Tuning a nanobody against a bacterial thioredoxin

The starting design was a 120-residue nanobody seated across helices and loops of its target, a thiol reductase thioredoxin from Bacillales. All structures and binding effects here were computed rather than measured, and may be mistaken.

Target sequence: MTTSTRIESRDSFKETIQTETPVAVEFSAGWCPDCRRLDMFMDDVLNHFDNLPLHKVDTEQLPDITSEQEVMGIPSILVFQNGEKIGHLHSADAKTPDQVSEFFSKYY

Starting nanobody: EVQLLESGGGEVQPGGSLRLSCAASGFTYEILMSSWYRQAPGKQREWVSVIASGGSTSYAESVKGRFTISRDNAKNTLYLQMSSLRAEDTAVYYCAKFVKDSGGNFQAYWGQGTLVTVKP

Backbone model:
Amino acid sequence: MTTSTRIESRDSFKETIQTETPVAVEFSAGWCPDCRRLDMFMDDVLNHFDNLPLHKVDTEQLPDITSEQEVMGIPSILVFQNGEKIGHLHSADAKTPDQVSEFFSKYY
Amino acid sequence: EVQLLESGGGEVQPGGSLRLSCAASGFTYEILMSSWYRQAPGKQREWVSVIASGGSTSYAESVKGRFTISRDNAKNTLYLQMSSLRAEDTAVYYCAKFVKDSGGNFQAYWGQGTLVTVKP
Repeated sequence: MTTSTRIESRDSFKETIQTETPVAVEFSAGWCPDCRRLDMFMDDVLNHFDNLPLHKVDTEQLPDITSEQEVMGIPSILVFQNGEKIGHLHSADAKTPDQVSEFFSKYY
Repeated sequence: EVQLLESGGGEVQPGGSLRLSCAASGFTYEILMSSWYRQAPGKQREWVSVIASGGSTSYAESVKGRFTISRDNAKNTLYLQMSSLRAEDTAVYYCAKFVKDSGGNFQAYWGQGTLVTVKP
């Protein structure tokens, strides 16, 4: 079962990343064409990674988290464990299903 | 050409104050947020503060209550008012601005940095 949940506050973000199991967070915006392209293939990618917890942050809704995590382009996918960023897929490297799958395989 | 230029750094005694400025020029796109970062010698760059286009502000815990981010949109200038300065605040301070460009992409611009030294 693949689930994604939108993170809508700084407090919720801090709670979400405080797990021993790695969690993934996608940074995006509704106006972003590259983000829509990622969304078109993301379900296929996630089918290879059962129980991968994927969350979403809207960069304009949470500018503090976006700037704190040094998100410099969208879409970006970050992986956290125990409150620490352990992976960062920059938007330039998030163009294809293979690129995203390879990234996730490092953690899942 | 988009440029960001930080100024206002210098040497200050512990407990002192400084005001940093970040003058922006050449921006034609909507600015989504403006931030300050800092990098101390031998350490990774860390986030200090952000002000969003709507005016909301946020701060790293290490500076909360001592630093205030602000802006003057008419002058295209971002500020960081620093007070109660401590030795651990010694760093090169960078401003960054994040925009939505004409293609609907998220893009960041950085200044060159200004050095703040808090002397013992």

Numbering runs sequentially along each chain, not by an antibody scheme, and residues are the nanobody's unless marked as the target's. In CDR1, L32 lay against target W31, and M33 against target P63 and T66. CDR2 and framework W47 covered the helix bearing target P63, D64 and S67. Framework Y37 hydrogen-bonded to the backbone of target S67, and R45 formed a salt bridge with target E70. From CDR3, F98, F106 and A108 joined framework W110 around target M72. Each round mutated the best design so far, called the incumbent, and was judged against it.

In round 1, when S58E+F98I+G104I+Q107M went into the binder, predicted affinity fell sharply. S58 had rested on target D64 and F98 on target M72, while G104 and Q107 only grazed the surface. The variant could not be placed reliably. A glutamate beside target D64 might have been repelled, but no one mutation could be blamed.

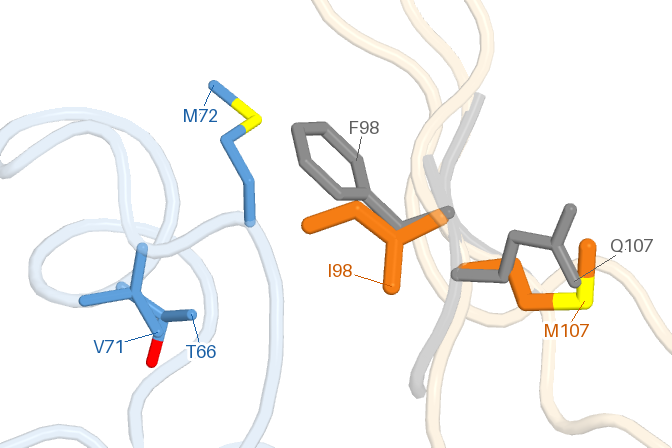
F98I and Q107M overlaid on the earlier pose near target T66, V71 and M72, with old side chains gray, new ones orange and target residues blue. In every panel, a dashed line is a polar contact in that particular model; the text follows the consensus of the predictions, so the two can differ.

In round 2, the computed effect of L32W+S58K+N105Y+F106L on binding was strongly unfavorable. F106 had spanned target W31, M72, G73 and I74, and L32 had also met target W31. No dependable pose emerged, so crowding by the tryptophan and lost coverage from the smaller leucine remained guesses.

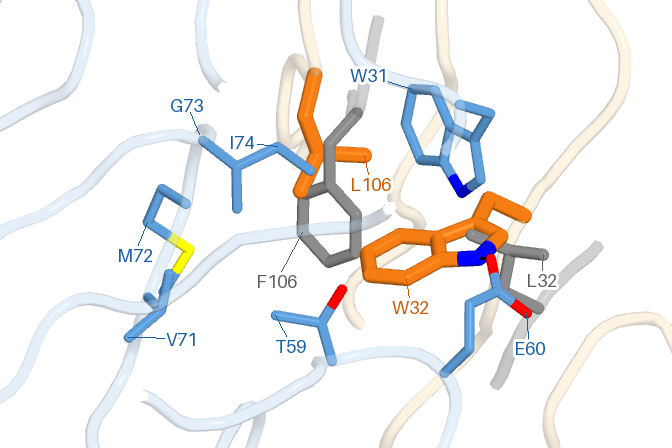
F106L and L32W near target W31, E60 and V71 through I74.

As a result of N105Q in round 3, predicted affinity was neither gained nor lost. Both amides merely brushed target W31 and D34, so the extra methylene found nothing new to hold. The starting design stayed the incumbent.

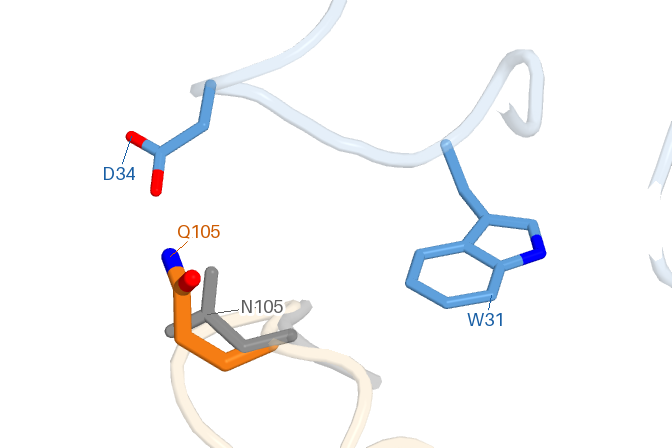
N105Q beside target W31 and D34.

When round 4 introduced A108I, modelled affinity dropped steeply. The alanine had fitted its methyl group against target M72, and the variant had no trustworthy pose. With other side chains already clustered around that methionine, there was probably little room for a bulky, branched one.

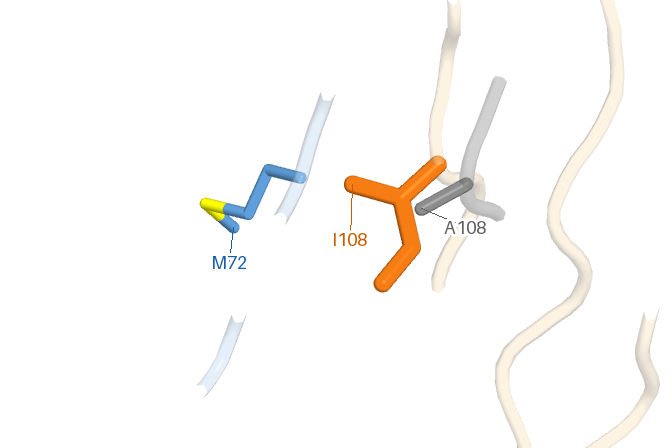
A108I beside target M72.

The predicted effect of M33V in round 5 was highly unfavorable. Methionine had reached target P63 and T66, but the valine variant's placement was too uncertain to yield contacts. Valine branches close to the backbone and may have disturbed the local shape of CDR1.

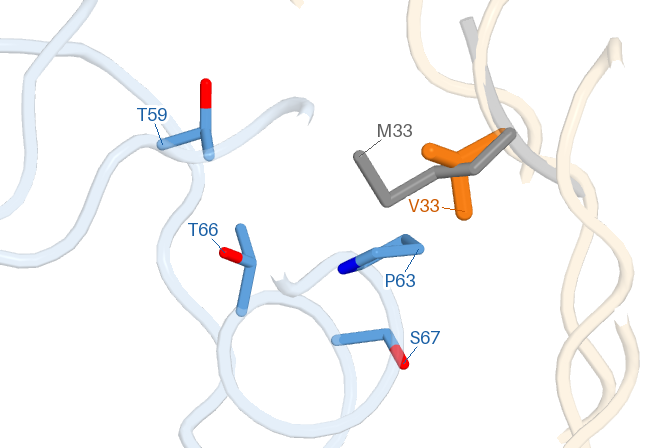
M33V overlaid on the earlier pose near target T59, P63, T66 and S67.

With S35N in round 6, the binder gained predicted affinity. Serine had scarcely reached target S67, whereas the longer asparagine hydrogen-bonded to it, and W47 gave up its own bond to that residue. The amide was presumably the better-placed partner for the hydroxyl. This variant became the incumbent.

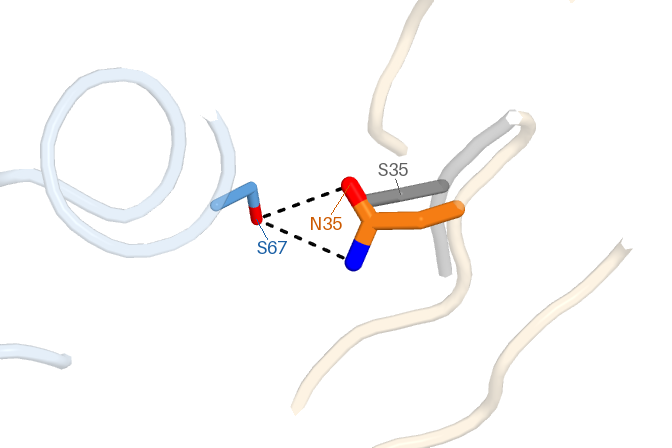
S35N beside target S67.

When K100V was added in round 7, expected affinity fell. Both side chains lay against target W31, though lysine's long, positively charged chain may have suited the aromatic ring better. A like-charge approach between E30 and target E60 disappeared without rescuing the variant.

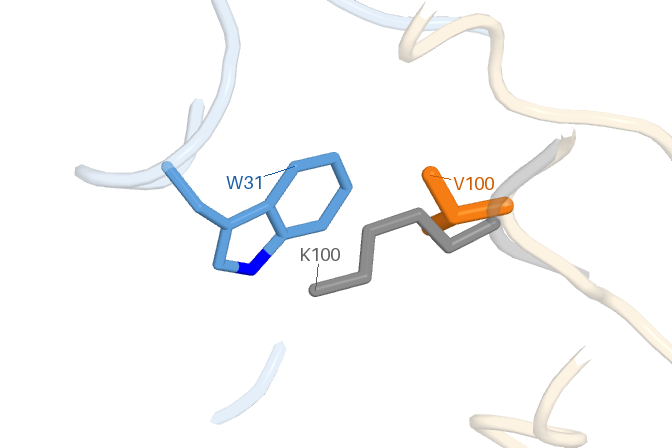
K100V beside target W31.

In round 8, L32I+K100Y+G104S+F106V had a strongly unfavorable effect on computed binding. All four original residues had touched target W31, G104 only lightly, and the variant found no convincing pose. Reshaping so much around one ring may have undone the fit, but the individual effects were not separable.

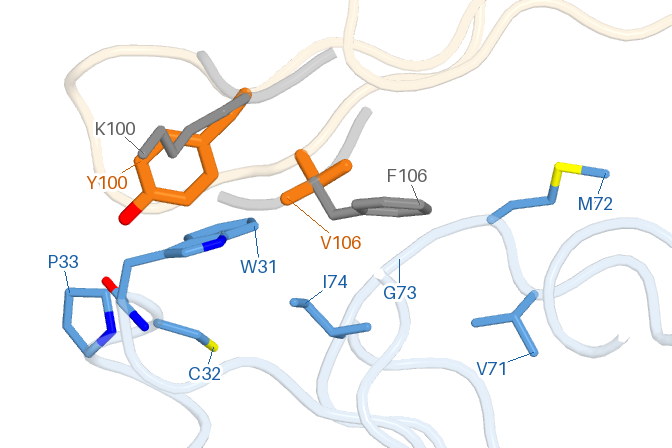
F106V and K100Y overlaid on the earlier pose near target W31 through P33 and V71 through I74.

Following G103V in round 9, predicted affinity was essentially unchanged. Glycine and valine alike only skimmed target P33, suggesting that this part of CDR3 lay too far out to contribute. The incumbent still carried S35N alone.

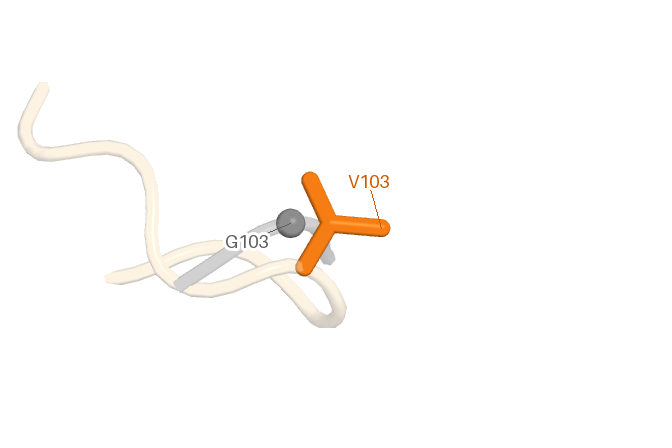
G103V, with no target residue near enough to be drawn.

When F106M entered the binder in round 10, predicted affinity rose. Methionine kept the contacts with target M72, G73 and I74, and exchanged target W31 for target V71. A flexible hydrophobic chain probably followed this loop more closely than a rigid ring could. The new incumbent carried S35N+F106M.

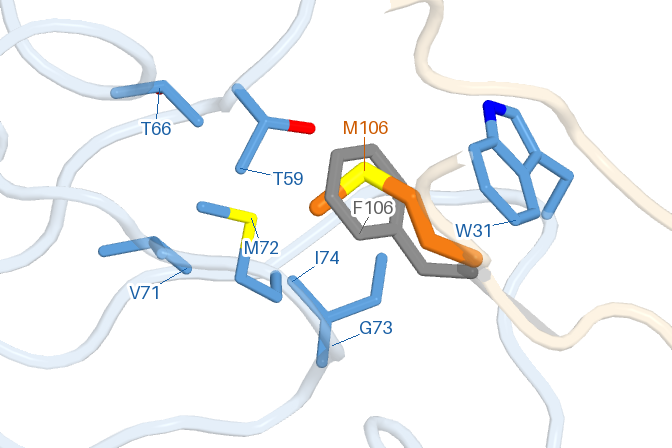
F106M near target W31 and V71 through I74.

The modelled effect of K100R in round 11 was neutral. Arginine leaned on target W31 as lysine had, consistent with either long, positive side chain serving there. The mutation was not kept in this round.

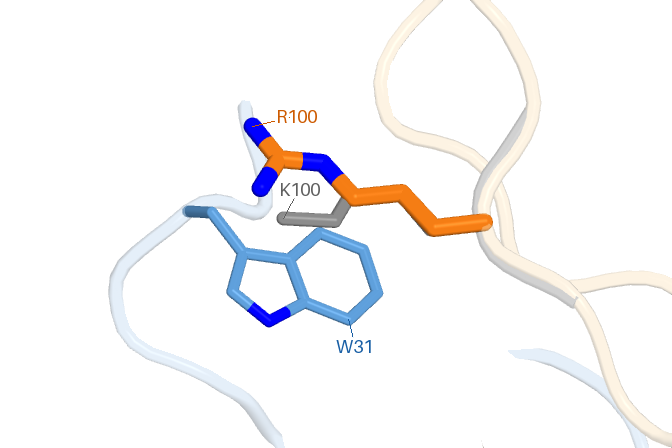
K100R beside target W31.

As a result of M106H in round 12, predicted affinity was lost. Histidine held target G73 and I74 but let go of target V71 and M72, whose nonpolar side chains likely suited a polar ring less well. N105 gained packing and a hydrogen bond with target D34, and E30 no longer sat near target E60, but these changes did not compensate.

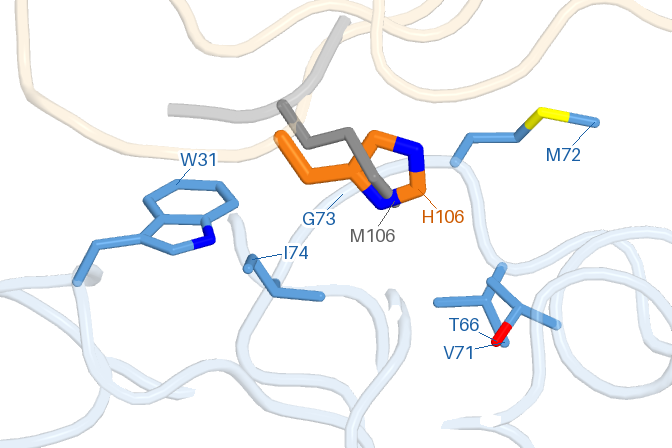
M106H near target W31, T66 and V71 through I74.

When round 13 put L32P into CDR1, computed affinity declined. Proline still met target W31 and added target E60, while N105 hydrogen-bonded to target D34 and the like-charge approach of E30 vanished. However, M106 lost target V71 and M72, as histidine had. Proline's constrained backbone may have shifted how the whole nanobody sat.

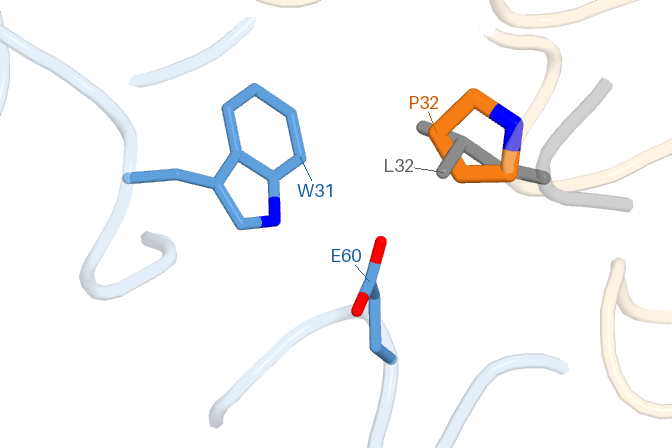
L32P beside target W31 and E60.

In round 14, M33S had no appreciable effect on predicted binding. Serine surrendered target P63 and T66 and only grazed target S67, while Y37 and F98 gained contacts with that residue, perhaps in compensation. Since methionine was dispensable, the setback with valine more likely reflected its shape than the missing contacts. The incumbent stood.

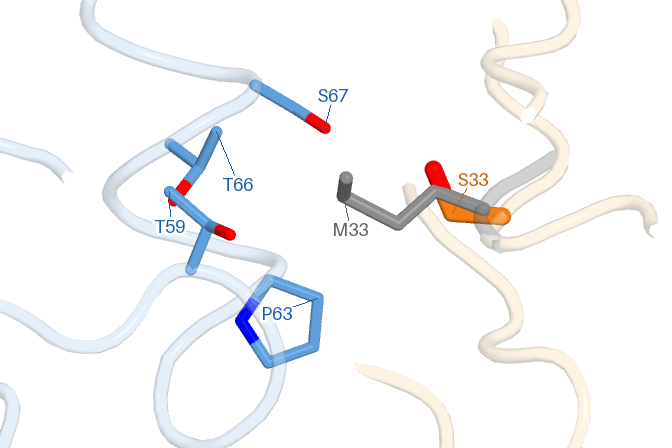
M33S near target T59, P63, T66 and S67.

Round 15's L32Y+V50L+F98I+M106F cost the binder predicted affinity. Y32 added target E60, I98 retained target M72, and Y37 also reached that methionine. L50 gained target P63, but A52 lost it and M33 lost target T66. F106 traded target V71 back for target W31. Undoing round 10 plausibly contributed, although the other three mutations were never tested alone.

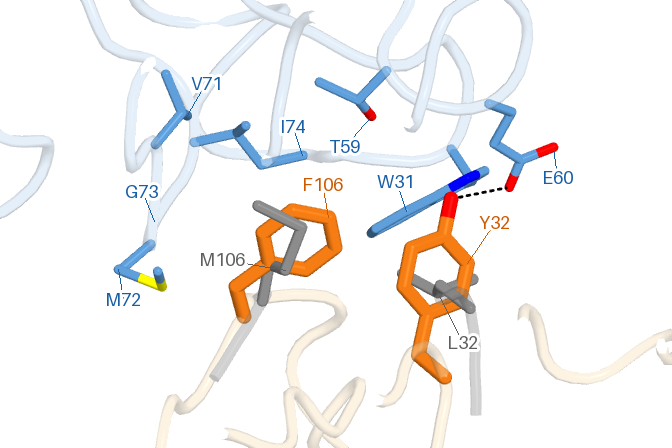
M106F and L32Y near target W31, E60 and V71 through I74.

When M33F+F98Q+K100R+N105Q went into the binder in round 16, predicted affinity rose. F33 kept target P63 and exchanged target T66 for target T59. Q98 stayed against target M72 and added a hydrogen bond to the backbone of target V71, which a phenylalanine side chain could not offer. R100 remained on target W31, and Q105 hydrogen-bonded to target D34. Elsewhere, Y37 gained target M72, M106 lost target V71, and E30 was clear of target E60. K100R and N105Q had each been neutral alone, which pointed toward M33F, F98Q or a joint effect without isolating any of them. All four were carried forward.

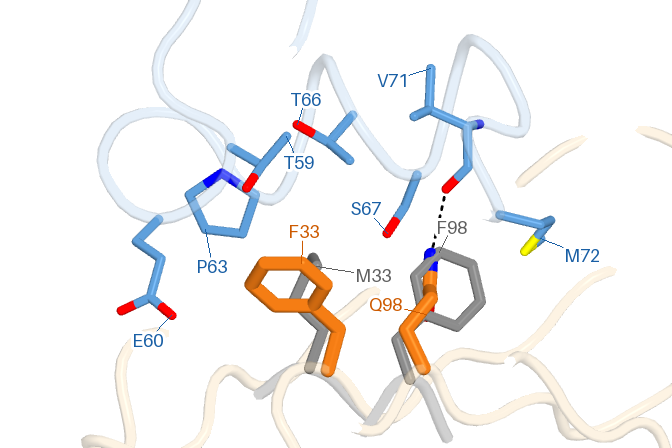
M33F and F98Q near target T59, P63, T66, V71 and M72.

This variant, M33F+S35N+F98Q+K100R+N105Q+F106M relative to the start, was the best overall. Its predicted binding was far better than the starting design's, and its interface was modelled with confidence.

Final nanobody: EVQLLESGGGEVQPGGSLRLSCAASGFTYEILFSNWYRQAPGKQREWVSVIASGGSTSYAESVKGRFTISRDNAKNTLYLQMSSLRAEDTAVYYCAKQVRDSGGQMQAYWGQGTLVTVKP

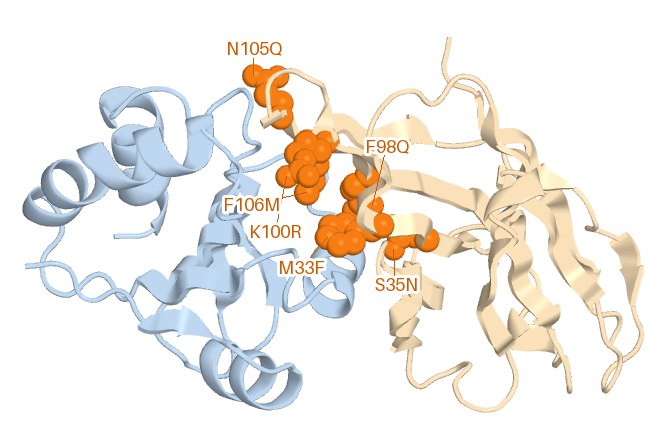
The final complex, with the target pale blue, the nanobody pale orange and side chains that differ from the start as orange spheres.

The predictions favored a binder that enclosed target M72 with Y37, Q98, M106, A108 and W110, while W47 and CDR2 covered the neighboring helix and R45 paired with target E70. The best-supported choices were a flexible hydrophobic methionine at 106, along target M72 through I74, and an asparagine at 35 to hydrogen-bond with target S67. Target W31 was best served by leucine at 32 and a long, positive side chain at 100. An aromatic residue at 33 and hydrogen-bonding glutamines at 98 and 105 were favored only as part of a combination. The predictions argued against isoleucine's bulk at 108, valine at 33 or 100, proline at 32 and histidine at 106, and against gaining hydrogen bonds to target D34 at the expense of packing on target M72.